Mutations in a minibinder against a Bacteroidota DUF4920 protein

A helix-borne tyrosine, with acidic residues close by, marks the site studied here on a DUF4920 domain-containing protein from Bacteroidota. All structures and outcomes below were predicted computationally, and none was checked by experiment.

Target sequence: MKKSLFLCFAVAVFASCGDAKKENADPTKPEAPKVDTTLSYFGDTISTDGAVPVAEVMGKMRGLDSLAMKVTGTINGVCQKKGCWMEMDLGNEQSMRVTFKDYAFFVPKDASGKTVYIDGFAYLDTTSVAELRHYAEDAGESKAEIEKITEPEIELSFEARGVIIKK

Starting binder, 82 residues: VLFKFLNAEFLRILRKFRRYFRYFQKKYSKKVKGLPKKKKRRLLKYYYKKMFKRFLKRLKGSPNFKKYYAKLRKYFRKEKPV

The binder's first helix lay against that tyrosine, Tyr135, and neighbouring strands. Its second helix reached target Asp138, and its third reached target Tyr103. Each variant was compared with the working design, the best obtained up to that point. All mutations were in the binder.

1. The first variant had tyrosine in place of Arg19 and arginine in place of Lys27. In helix 1, Arg19 had formed salt bridges with target Asp125 and Glu131, and Lys27 with Glu141. Predicted binding went sharply down. No reliable pose emerged. Because position 27 stayed positive, the lost charge at 19 was the likelier cause.

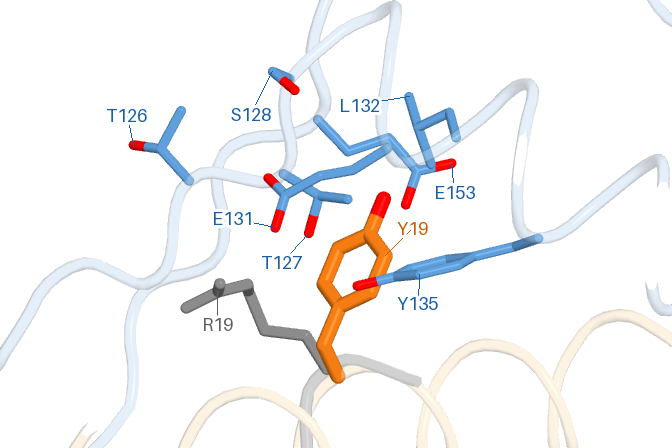
Tyrosine in place of Arg19, overlaid on the earlier pose near target Thr127, Glu131 and Tyr135, with the old side chain gray, the new one orange and target residues blue. Only one of the repeated predictions is pictured each time, with dashes for its possible hydrogen bonds; the discussion ignores those that don't recur across predictions.

2. Leucine in place of Arg15 accompanied isoleucine in place of Arg19. Both arginines had paired with target Asp125. The model expected binding to fall steeply, and could not place the binder with confidence. Hydrocarbon side chains presumably left this acidic patch without a partner.

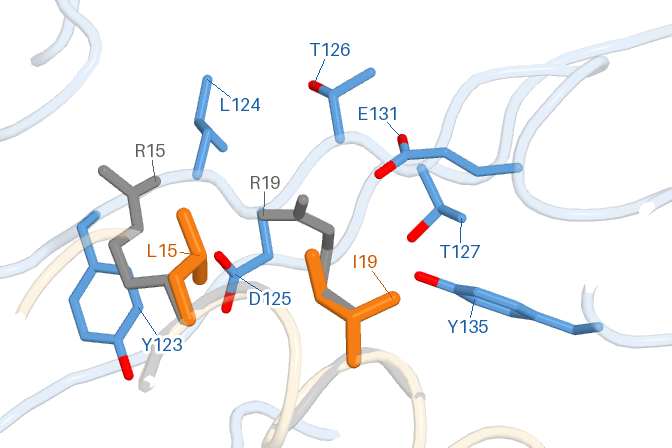
Leucine in place of Arg15 and isoleucine in place of Arg19, overlaid on the earlier pose near target Asp125 and Glu131.

3. Three loop positions received proline in place of Phe5, phenylalanine in place of Leu6 and alanine in place of Lys80. Only Lys80 had touched the target, grazing Lys81. The variant performed better in prediction and became the working design. Phe6 packed against target Asp102, Pro5 brushed it, and Ala80 grazed Cys79 and Lys81, while binder Arg15 lost its salt bridge. Added packing or reduced repulsion near Lys81 may have helped.

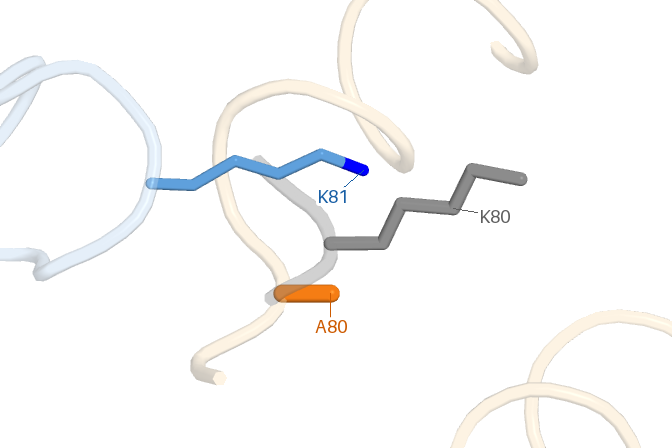
Alanine in place of Lys80, beside target Lys81.

4. This variant combined lysine in place of Arg18, Arg22 and Arg54 with histidine in place of Tyr23. The arginines had contacted target Thr99 and Tyr103, Asp125 and Glu155, and Asp138, respectively; Tyr23 had rested on Leu132, Tyr135 and Ala136. It seemed from the model to bind far less strongly, with no dependable pose. Retaining charge was insufficient, perhaps because lysine offers fewer hydrogen bonds and histidine covers less nonpolar surface.

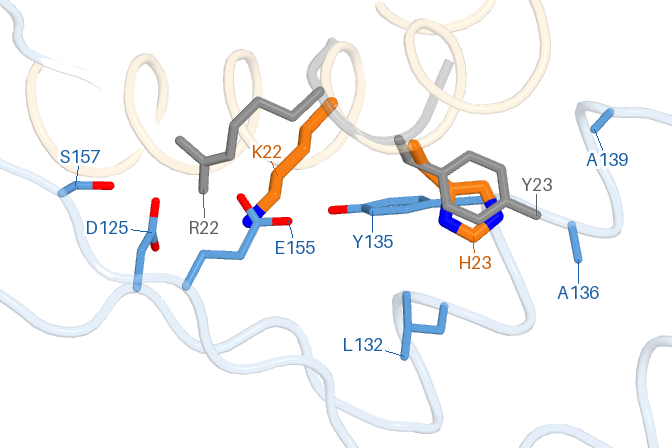
Histidine in place of Tyr23 and lysine in place of Arg22, overlaid on the earlier pose near target Leu132, Tyr135 and Glu155.

5. The sole mutation was arginine in place of Leu11, a helix 1 residue without a lasting target contact. The computed verdict was improved binding, and the mutation was kept. Arg11 formed salt bridges with target Asp102 and Glu159, suggesting that a long, positive side chain could reach acids that leucine left unused.

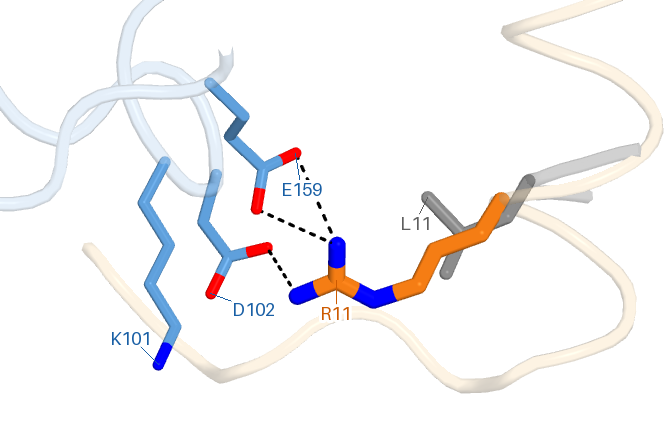
Arginine in place of Leu11, with target Lys101, Asp102 and Glu159.

6. The next variant carried phenylalanine in place of Leu2, tryptophan in place of Tyr20, lysine in place of Arg54 and methionine in place of Lys78. Leu2 had made no stable contact; Tyr20 had touched target Tyr135 and Asp138, Arg54 Asp138, and Lys78 Lys82 and Phe106. Predicted binding went up, and all four were carried forward. Phe2 remained unengaged, Trp20 packed and made a backbone hydrogen bond with Tyr135, and Lys54 preserved the Asp138 contacts. Met78, in helix 3, added target Cys84 and plausibly suited this partly nonpolar, lysine-bordered patch, although its contribution was not isolated.

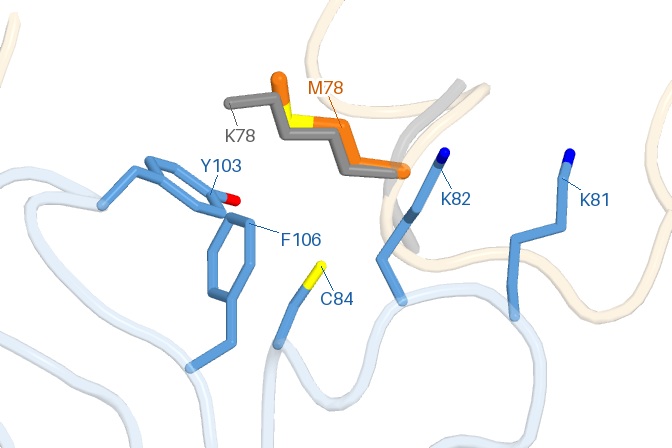
Methionine in place of Lys78, with target Lys82, Cys84 and Phe106.

7. Histidine was placed at helix 1 in place of Lys26, which had formed a salt bridge with target Glu155. The model expected a large fall in binding. His26 found no steady partner, the pose shifted, and binder Phe6 and Leu14 left target Tyr103. Shorter and mostly neutral, histidine probably could not hold the glutamate.

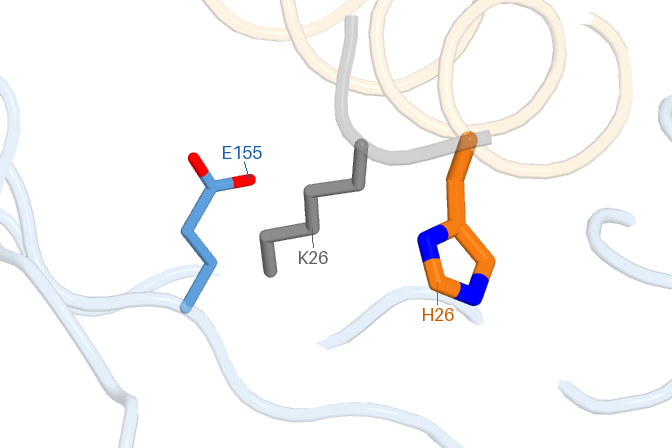
Histidine in place of Lys26, with target Glu155.

8. Lysine in place of Arg12 was paired with glutamine in place of Glu79. Arg12 had lacked a persistent contact; Glu79, in helix 3, had touched target Cys84 and Trp85 and hydrogen-bonded to Tyr103. The variant performed better in the model and became the working design. Lys12 stayed free, Gln79 retained the hydrogen bond and the Cys84 and Trp85 packing, and binder Met78 gained a backbone hydrogen bond with target Lys82. A neutral amide may have been easier to bury there than a carboxylate.

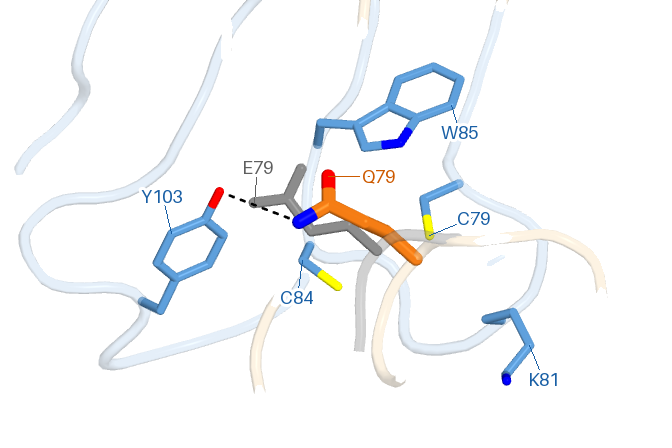
Glutamine in place of Glu79, with target Cys84, Trp85 and Tyr103.

9. The mutations were glutamine in place of Lys4, alanine in place of Arg15, glutamate in place of Gln25 and valine in place of Arg77. Lys4 had been unengaged; Arg15 had touched target Tyr123, Gln25 Trp85 and Arg97, and Arg77 Lys81. The variant seemed, by prediction, to bind much less strongly. Glu25 formed a salt bridge with Arg97, but the pose moved and the other three had no steady contacts. One new ion pair apparently could not offset those losses.

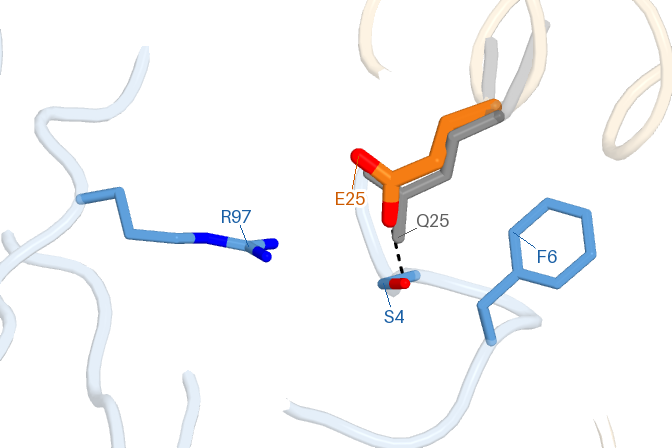
Glutamate in place of Gln25, near target Arg97, with the old binder overlaid on the new pose.

10. This variant had leucine in place of Pro5 and Phe6, proline in place of Leu14 and phenylalanine in place of Met51. The first two had touched target Asp102, Leu14 Tyr103, and Met51, from helix 2, Asp138 and Ala139. The computed verdict was greatly reduced binding, without a credible pose. Proline may have disrupted helix 1, though the other mutations could have contributed.

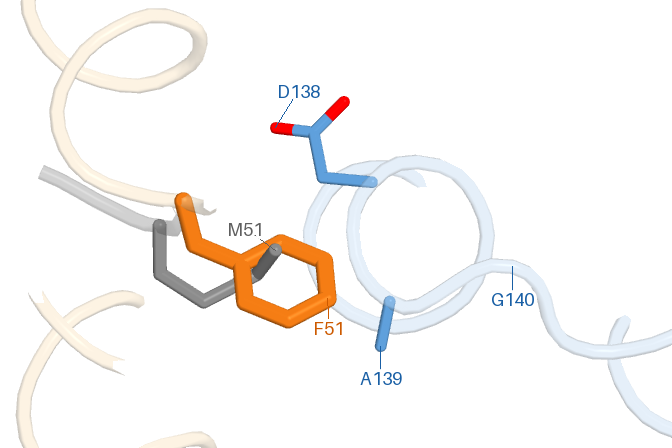
Phenylalanine in place of Met51, overlaid on the earlier pose near target Asp138 and Ala139.

11. Glutamine in place of Arg11 and Arg19 came with valine in place of Arg58 and leucine in place of Pro81. Each arginine had bridged two target acids, Arg58 reaching Glu137 and Asp138; Pro81 had grazed target Lys81. Predicted binding went far down. In a shifted pose, Gln19 hydrogen-bonded to the target Thr126 backbone and Leu81 packed around Cys84, while Gln11 and Val58 were disengaged. The lost salt bridges probably outweighed these gains.

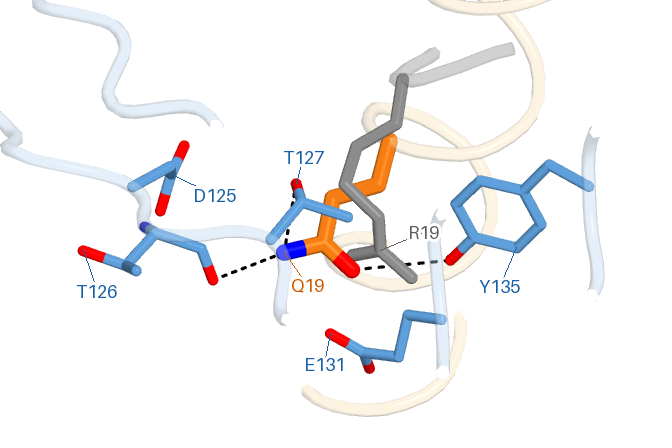
Glutamine in place of Arg19, with target Asp125, Thr126 and Glu131.

12. The variant combined lysine in place of Arg11, methionine in place of Gln25 and tyrosine in place of Lys27. Arg11 had bridged target Asp102 and Glu159, Gln25 had contacted Trp85 and Arg97, and Lys27 had paired with Glu141. The model expected binding to fall. Lys11 only skimmed Asp102, Met25 only skimmed Arg97, and Tyr27 exchanged the salt bridge for a hydrogen bond. Each weakened polar contact could have played a part.

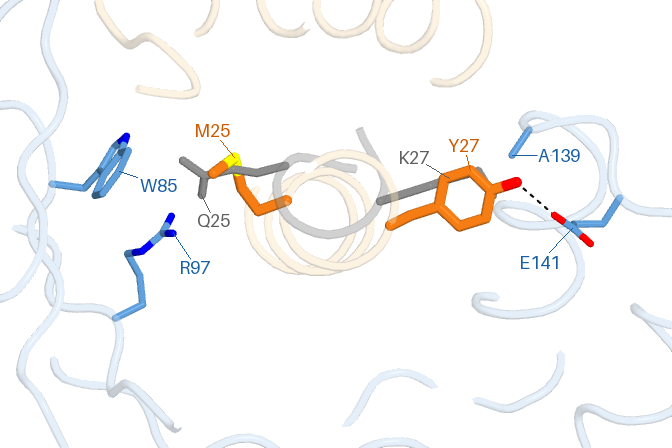
Tyrosine in place of Lys27 and methionine in place of Gln25, with target Trp85, Arg97 and Glu141.

13. Tyrosine in place of Pro5 and Arg22 accompanied asparagine in place of Arg58. Pro5 had brushed target Asp102, Arg22 had engaged Arg97, Glu155 and Ser157, and Arg58 His134, Glu137 and Asp138. The variant performed far worse in prediction, and its placement was uncertain. Removing salt bridges from two helices was a plausible cause.

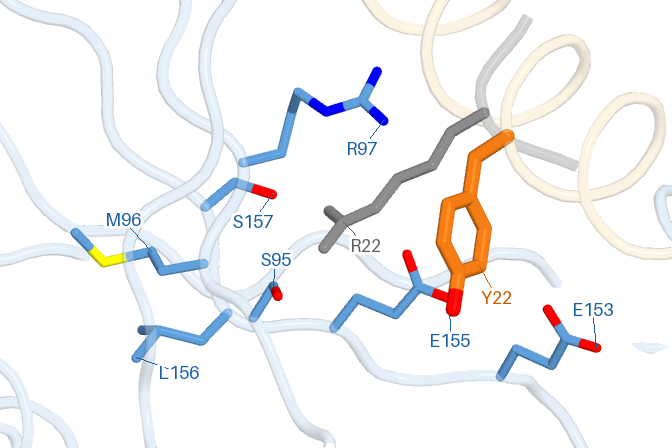
Tyrosine in place of Arg22, overlaid on the earlier pose near target Arg97, Glu155 and Ser157.

14. Methionine in place of Tyr23 was tested with glutamate in place of Lys27. Tyr23 had packed against target Leu132 and Tyr135, and Lys27 had paired with Glu141. Modelled binding seemed much weaker, and no trustworthy pose was found. Repulsion from Glu141, loss of the aromatic ring, or both may have been responsible.

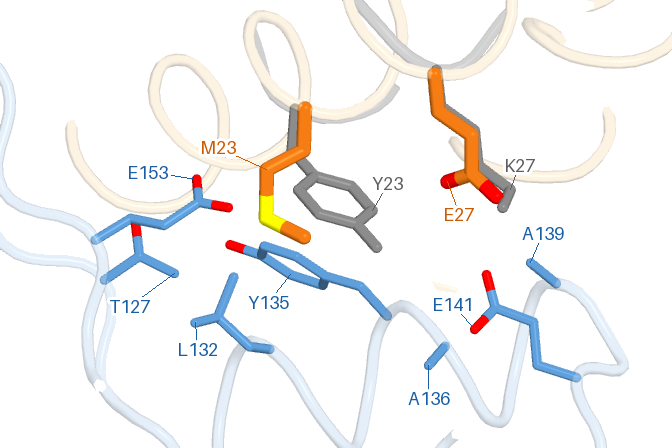
Methionine in place of Tyr23 and glutamate in place of Lys27, overlaid on the earlier pose near target Tyr135 and Glu141.

15. This variant carried aspartate in place of Phe6 and Pro81, asparagine in place of Arg19 and serine in place of Met51. Phe6 had touched target Asp102, Pro81 Lys81, Arg19 Asp125, Thr127 and Glu131, and Met51 Asp138 and Ala139. The computed verdict was strongly reduced binding. Asp6 and Ser51 lost contact, while Asn19 and Asp81 made only glancing contacts. Shorter side chains and added negative charge likely suited this largely acidic surface poorly.

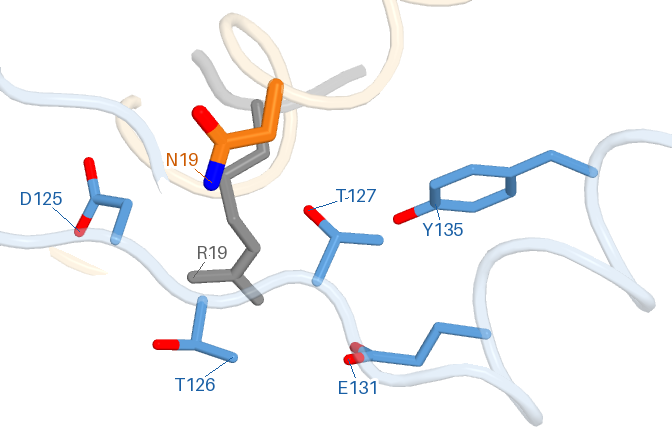
Asparagine in place of Arg19, with target Asp125, Thr127 and Glu131.

The best design was variant 8, which also retained the mutations of variants 3, 5 and 6. It had a confidently modelled interface and was predicted to bind far better than the starting binder.

Final sequence: VFFKPFNAEFRKILRKFRRWFRYFQKKYSKKVKGLPKKKKRRLLKYYYKKMFKKFLKRLKGSPNFKKYYAKLRKYFRMQAPV

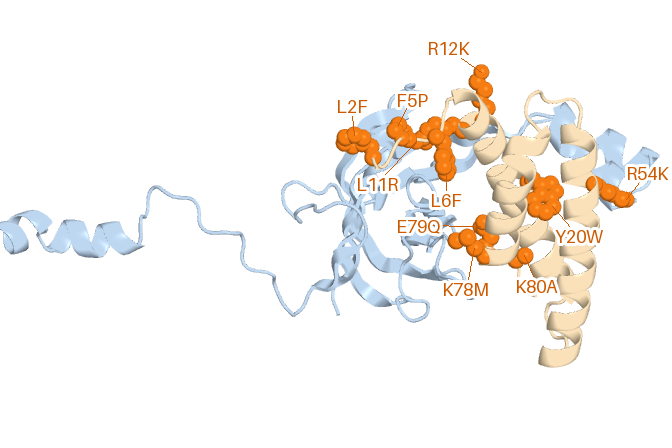
The final complex, with the target pale blue, the binder pale orange and side chains differing from the start as orange spheres.

The predictions favored long, positive binder side chains facing the target's acids: Arg11 at Asp102 and Glu159, Arg19 at Asp125 and Glu131, Arg22 and Lys26 at Glu155, Lys27 at Glu141, and Arg58 at Glu137 and Asp138. Only positions 11 and 26 were tested singly, although every variant replacing Arg19 fared far worse. The favored design also set aromatic Trp20, Tyr23 and Phe24 against target Tyr135, and neutral Met78 and Gln79 around target Cys84. The predictions argued against neutralizing or reversing the charges facing the acids, assuming that lysine could always replace arginine, and putting proline within helix 1.